# Mutating a minibinder against a histidine kinase/HSP90-like ATPase domain

The target is a histidine kinase/HSP90-like ATPase domain-containing protein from a Clostridiales bacterium.

Target sequence: MKNRSEIRMPAGAGNILPLRLFFSGMATRAGLDVDDIEDVKAAVSEACVLLMAGAGGGELRITVESGDGLWAECAVEGYEEETFDADAAGMSRIILEALADEADFFDRDGKTERLSFKFRTRV

Starting binder sequence: SREERRKKLLPVFKVYLPYLKKNGGSPEFIEFIESVIRLLEEFGKSGEDDFDIISQYVTDFALKKIESK

Computed backbone of the complex, before any changes:
């Protein structure tokens, strides 16, 4: 059976470390090796950056499924358009595309509002 | 492995840098990308596992940039 978890938290820099720790545990549970776990931690950090680059404030909603590798969906909700940092968004996107086995981005009004990524097991 | 992570990221950043220069990336951001490339080029040479450090460096720079606006 799939193991599906959902986290909601304020969209803020201080919440990235807890998310890295949570994803490290979920990646371990999914059977990913040490190198893949480090890539997952980096991917979730950049996912948060990408969403926050287009949304001032608001809430992050993160869904994680483990069972055939690790899949995650990350979205920002309830935000105001305070800033948009194209450099930060562009950098985070290329990192996600490079690290994840799959990455999909769902943009609204030129900004990423939701994304998903997947890491496959090597077994 | 350290080399697999370097192989994933270094080419991507090396392509990204000239794109930024051609398309008007900010001087501060261009310098930052150059520093990331240098770090990735040295990655694995010291015998230390620096990937988590590089990842945090990149994330921290982006967050400071977002917050300064």
């Amino acid at each position: 059976m799939k193991n599906r978890s959902e986290i909601r938290m304020p969209a803020g820099a201080g919440n990235i470390l807890p998310l890295r720790l949570f994803f490290s545990g979920m990646a371990t549970r999914a059977g990913l090796d040490v190198d893949d776990i480090e890539d997952v931690k980096a991917a979730v950090s950049e996912a948060c950056v990408l969403l926050m680059a287009g949304a001032g404030g608001g809430e992050l909603r993160i869904t994680v499924e483990s069972g055939d590798g690790l899949w995650a969906e990350c979205a920002v909700e309830g935000y105001e358009e305070e800033t948009f940092d194209a450099d930060a968004a562009g950098m985070s996107r290329i990192i996600l595309e490079a690290l994840a086995d799959e990455a999909d981005f769902f943009d609204r009004d030129g900004k990423t509002e939701r994304l998903s990524f997947k890491f496959r097991t090597r077994v | 492995s350290r080399e697999e992570r370097r192989k994933k990221l270094l080419p991507v950043f090396k392509v990204y840098l000239p794109y930024l220069k051609k398309n008007g990336g900010s001087p501060e951001f261009i310098e930052f990308i150059e520093s990331v490339i240098r770090l990735l080029e040295e990655f694995g040479k010291s015998g230390e596992d620096d990937f988590d450090i590089i990842s945090q460096y990149v994330t921290d720079f982006a967050l400071k940039k977002i917050e300064s606006k």

All structures and binding outcomes here are predicted, not measured.

## Design 1: L20M, S26K, I33V, K65E

Q: What follows from these binder mutations, including a charge reversal on helix 3?

A: Predicted affinity is far lower, and no reliable binding mode emerges. Binder K65 forms salt bridges with target D85 and D87, which would probably repel glutamate. The other replaced residues only graze the target, but their mutations may contribute.

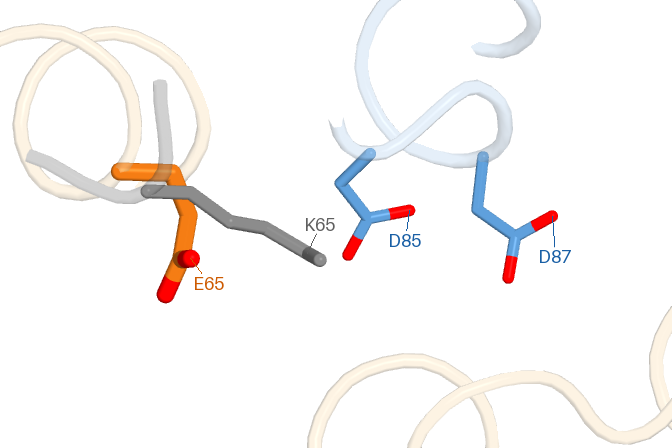
K65E beside target D85 and D87, with the old side chain gray, the new one orange and target residues blue. The close-ups each come from a single predicted structure, whose polar contacts are dashed; a bond that most other predictions lack is treated as absent in the text.

## Design 2: S1N, F32Q, F51L, D52S

Q: How does the binder fare when two phenylalanines, an aspartate and its first residue change?

A: It underperforms the start badly in silico and cannot be placed with confidence. Binder F32 rests on target M91, F51 covers target E38, A42 and L99, and D52 pairs with target R20 and K41. Losing both aromatic packing and charge pairing is a plausible cause.

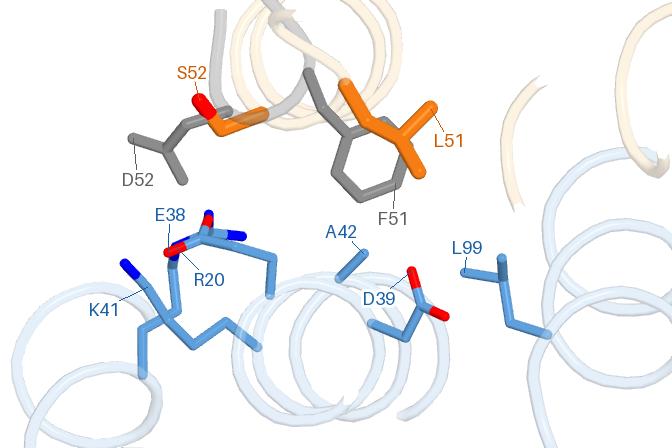
F51L and D52S overlaid on the earlier pose, near target R20, E38, K41, A42 and L99.

## Design 3: S1F, F13V, F51M

Q: What if the binder gains a ring at its N-terminus and gives up rings on helices 1 and 3?

A: This is predicted to destabilize the complex severely, leaving its geometry uncertain. Valine may be too short to reach target M91 and I95 as F13 does, and flexible methionine may be a poor substitute for the flat face of binder F51.

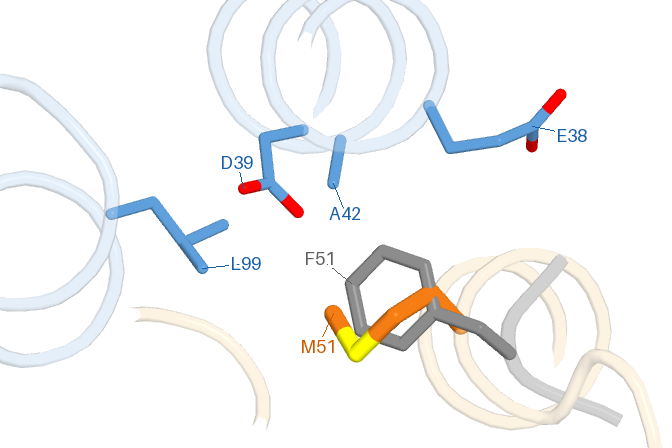
F51M overlaid on the earlier pose, with target E38, D39, A42 and L99.

## Design 4: R5Y, K8R, L63W

Q: Do two mutations on helix 1 and a tryptophan on helix 3 help or hurt?

A: They are expected to hurt greatly, and the model finds no dependable complex. R5Y removes a salt bridge to target D35, whereas K8R keeps its charge. Binder L63 nestles among target A13, I16, V49 and M52, where tryptophan may be too bulky.

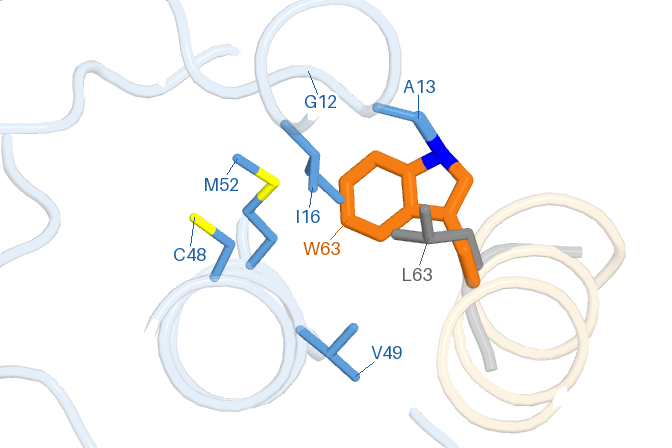
L63W among target A13, I16, V49 and M52.

## Design 5: R2Q, R5K, K65S

Q: What comes of replacing three basic residues on binder helices 1 and 3?

A: Predicted affinity is higher, so this becomes the best design so far and all three mutations carry forward. Binder R5 paired with target D35; K5 instead forms salt bridges with target E38 and D39 and hydrogen-bonds to the D35 backbone. Lysine may fit this acidic patch better, though its effect is not isolated.

K65S trades salt bridges for a hydrogen bond to target D85, while binder position 2 makes no lasting contact before or after. Binder Y16 and F29 also gain packing, on target G90 and A88 respectively.

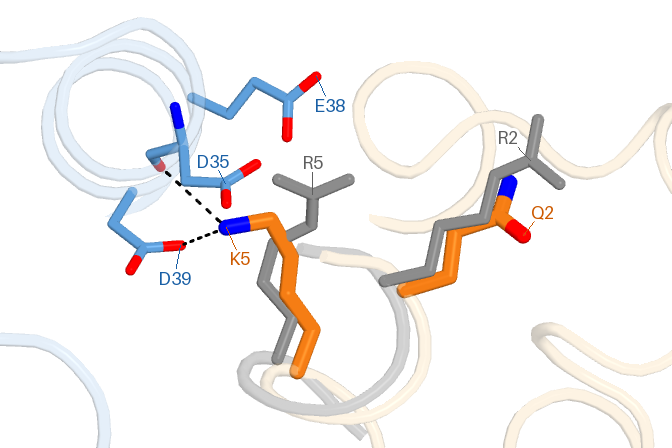
R5K and R2Q, with target D35, E38 and D39.

## Design 6: K5R, F13I, L63E

Q: What happens when arginine returns to binder position 5 alongside changes to two hydrophobic residues?

A: The set is expected to reduce affinity sharply, with no trustworthy placement. L63E would put a charge against a nonpolar target patch, and F13I removes a ring from target M91 and I95. Arginine seems a lesser suspect, since the starting binder accommodates it.

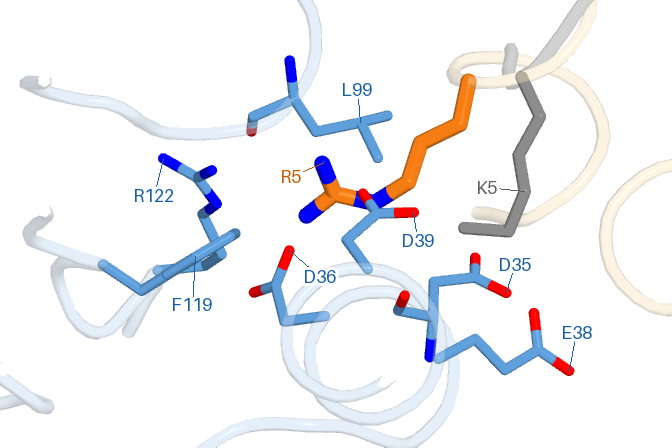
K5R overlaid on the earlier pose, near target D35, E38 and D39.

## Design 7: K5A, S55A, S65T

Q: How do alanines on helices 1 and 3, plus a threonine, affect the complex?

A: They are predicted to destabilize it greatly, and the binding mode is unresolved. Alanine can reproduce neither the salt bridges of binder K5 nor the hydrogen bond from S55 to target R20. Those losses may matter more than S65T, which retains a hydroxyl.

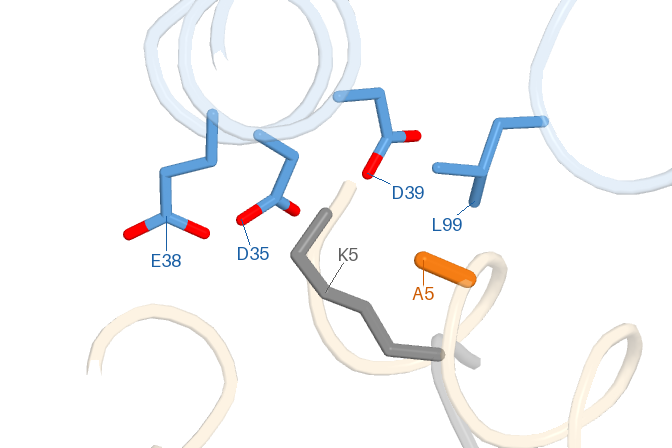
K5A overlaid on the earlier pose, with target D35, E38, D39 and L99.

## Design 8: Y16F, E48K, V58A, T59V

Q: What if the binder sheds two hydroxyls, shortens a valine and reverses a loop charge?

A: Predicted affinity falls steeply, and no clear pose remains. Y16F removes hydrogen bonding to the target backbone at D87 and M91, and T59V removes it at target E46. V58A probably loosens packing on target M91. Binder E48 has no regular partner, so contacts say little about its role.

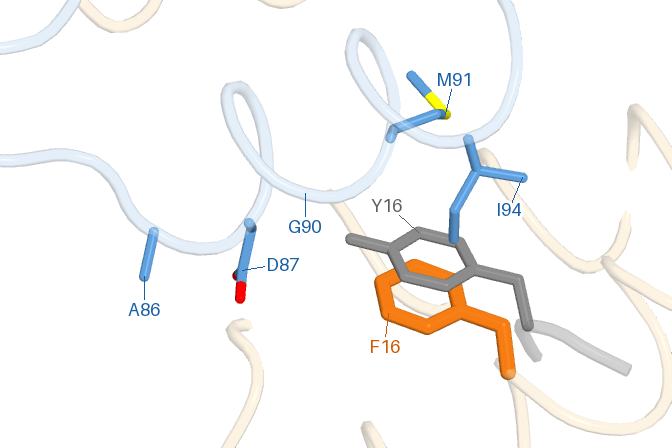
Y16F near target D87, G90, M91 and I94.

## Design 9: F32H, V58A, T59V

Q: Does the same helix 3 pair behave differently with a histidine on helix 2?

A: This design also underperforms heavily in silico, without a convincing pose. Binder F32 and V58 both lie against target M91, so a more polar ring and a shorter side chain may leave that methionine poorly covered. The share due to T59V cannot be separated here.

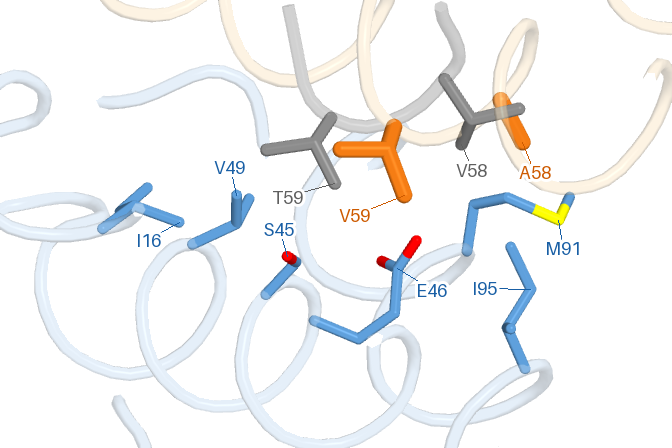
T59V and V58A, with target S45, E46, M91 and I95.

## Design 10: K8E, F13W, V58E

Q: What do two new glutamates and a larger ring do on helices 1 and 3?

A: They are expected to hurt considerably, and the binder's position becomes uncertain. K8E turns a salt bridge with target D39 into likely repulsion. V58E would set a charge beside nonpolar target M91, which F13W may also crowd.

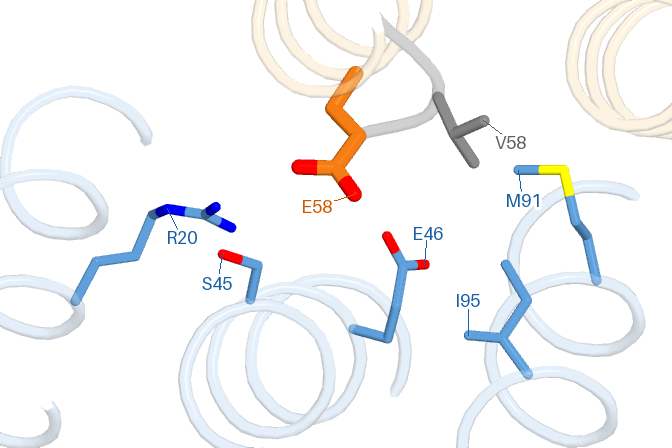
V58E overlaid on the earlier pose, near target R20, E46, M91 and I95.

## Design 11: K5I, F13I, V58W, I66L

Q: How do four hydrophobic replacements on helices 1 and 3 fare?

A: Predicted affinity is much lower, with no reliable bound arrangement. K5I forfeits charge pairing, while F13I and V58W reshape the surface facing target M91. Even I66L could disturb the fit against target M52, A53 and A88. Hydrophobicity alone appears insufficient.

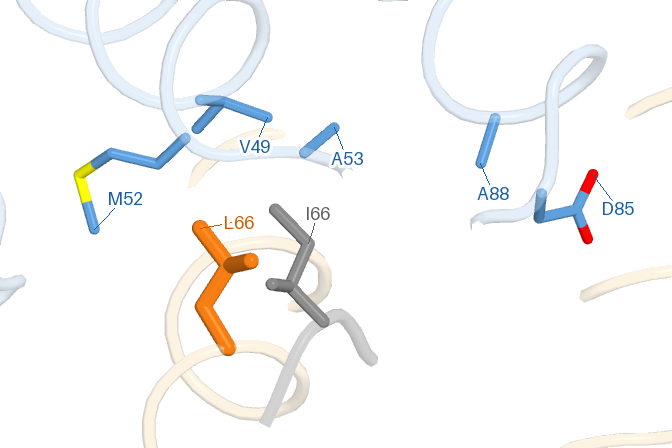
I66L beside target M52, A53, D85 and A88.

## Design 12: V12T, F29W, F43M, T59V

Q: What results from one mutation in each binder helix and another in a loop?

A: The combination is expected to enhance affinity, and all four carry forward in the new best design so far. Binder T12 keeps valine's contact with target I94 and adds A98. Binder W29 meets target D87, A88 and M91 as F29 did, perhaps covering them more fully. Loop position 43 has no lasting target contact either way.

Binder V59 loses threonine's hydrogen bond to target E46 and only brushes the surface. The links from binder S55 to target R20 and from binder D52 to target K41 also disappear, so these polar contacts seem dispensable here. No single mutation can take the credit, but tolerance of T59V points suspicion at its companions in designs 8 and 9.

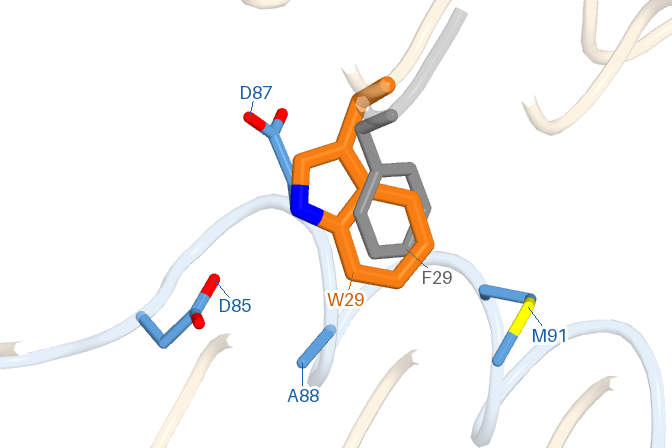
F29W against target D85, D87, A88 and M91.

## Design 13: T12N, S26T, Y57K

Q: What if binder position 12 becomes asparagine, alongside mutations in a loop and helix 3?

A: The complex is predicted to be far less stable. Binder N12 still touches target I94 but loses A98, and helix 1 appears to loosen: hydrogen bonds to target D35 vanish, as does the salt bridge from binder K8 to target D39. New packing on target I95 apparently does not compensate. Binder positions 26 and 57 make little or no contact, so any effect of theirs is unexplained.

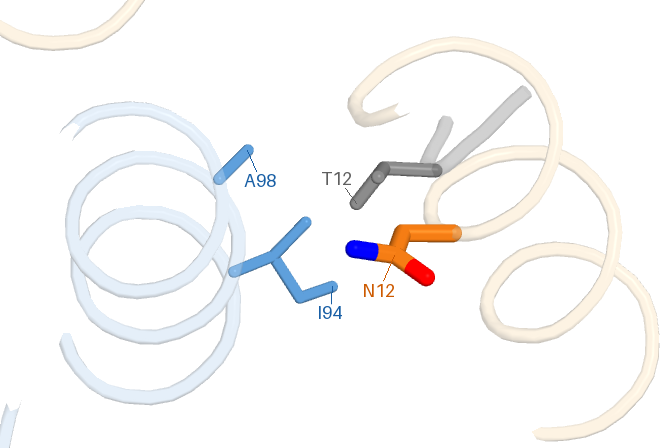
T12N beside target I94 and A98.

## Design 14: L9F, G25S, L63A

Q: What is the effect of enlarging one binder leucine, shrinking another and adding a loop serine?

A: The design underperforms by a wide margin in silico, despite new contacts. Binder F9 reaches target I95 and A98 as well as L99, and S25 hydrogen-bonds to target D87. However, binder A63 merely grazes target A13, where leucine packed against A13, I16 and V49. Vacating that patch may outweigh the gains.

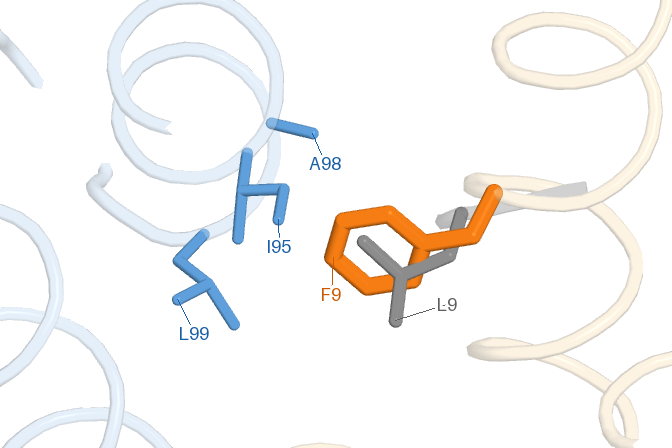
L9F with target I95, A98 and L99.

## Design 15: S1G, L63D, I66F

Q: How do an N-terminal glycine and two mutations late in helix 3 change the prediction?

A: Predicted affinity is far lower, and the binder adopts a different pose. Binder D63 pairs with target R29, F66 lies on target S5, I7 and F22, and G1 loses the hydrogen bond to target D35. Aspartate probably suits the original nonpolar patch poorly, which may encourage the move.

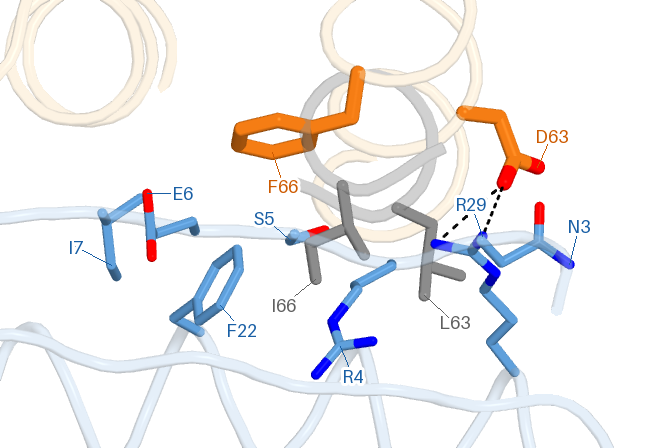
I66F and L63D with the old binder overlaid on the new pose, near target S5, I7, F22 and R29.

## Design 16: F13A, A62S, L63Y

Q: What if helix 1 gives up a ring while helix 3 gains a ring and a serine?

A: These mutations are expected to reduce affinity greatly, and no credible pose is found. F13A strips packing from target M91 and I95, and tyrosine may not fit the space held by binder L63. Binder A62 makes only glancing contact, so its role is unclear.

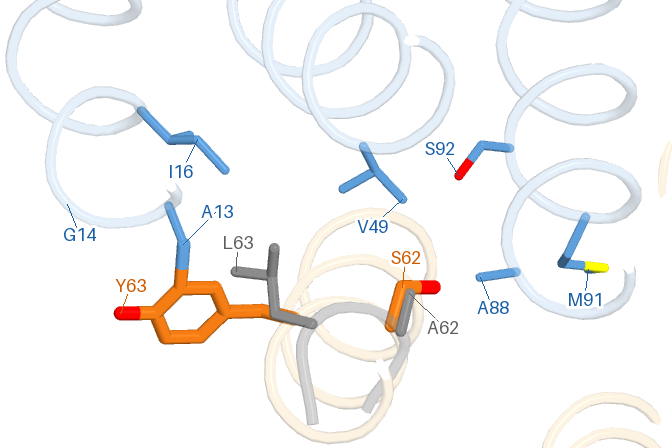
L63Y and A62S near target A13, I16, V49, A88 and M91.

## The resulting binder

Design 12 is the best overall, with predicted affinity far above the start and a confidently modelled interface. It carries R2Q, R5K, V12T, F29W, F43M, T59V and K65S.

Final sequence: SQEEKRKKLLPTFKVYLPYLKKNGGSPEWIEFIESVIRLLEEMGKSGEDDFDIISQYVVDFALKSIESK

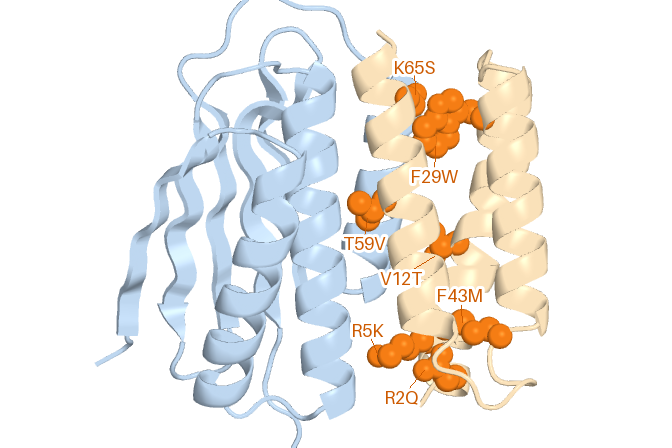
The whole final complex, with the target pale blue, the binder pale orange and side chains that differ from the start as orange spheres.

## What this target wants from a binder

Because mutations always come in groups, preferences at single positions are inferences. The predictions favor close hydrophobic cover for target M91 and its neighbours, supplied by aromatic F13, Y16 and W29 and aliphatic I33 and V58 on the binder. Binder L9, T12 and F51 extend that cover to target A98 and L99. Medium aliphatic side chains suit the end of helix 3, with L63 on target A13, I16 and V49, and I66 on target M52, A53 and A88.

Around this core, the predictions favor complementary polar groups: binder K5 and K8 facing the target's acidic D35, E38 and D39 patch, binder D52 paired with target R20, and binder S65 and K69 engaging target D85.

They disfavor acids opposite the target's acidic patches and charges within the hydrophobic contacts. Every design that replaces binder F13, F51, V58 or L63 has much lower predicted affinity, so preserving their size and shape is the safer choice.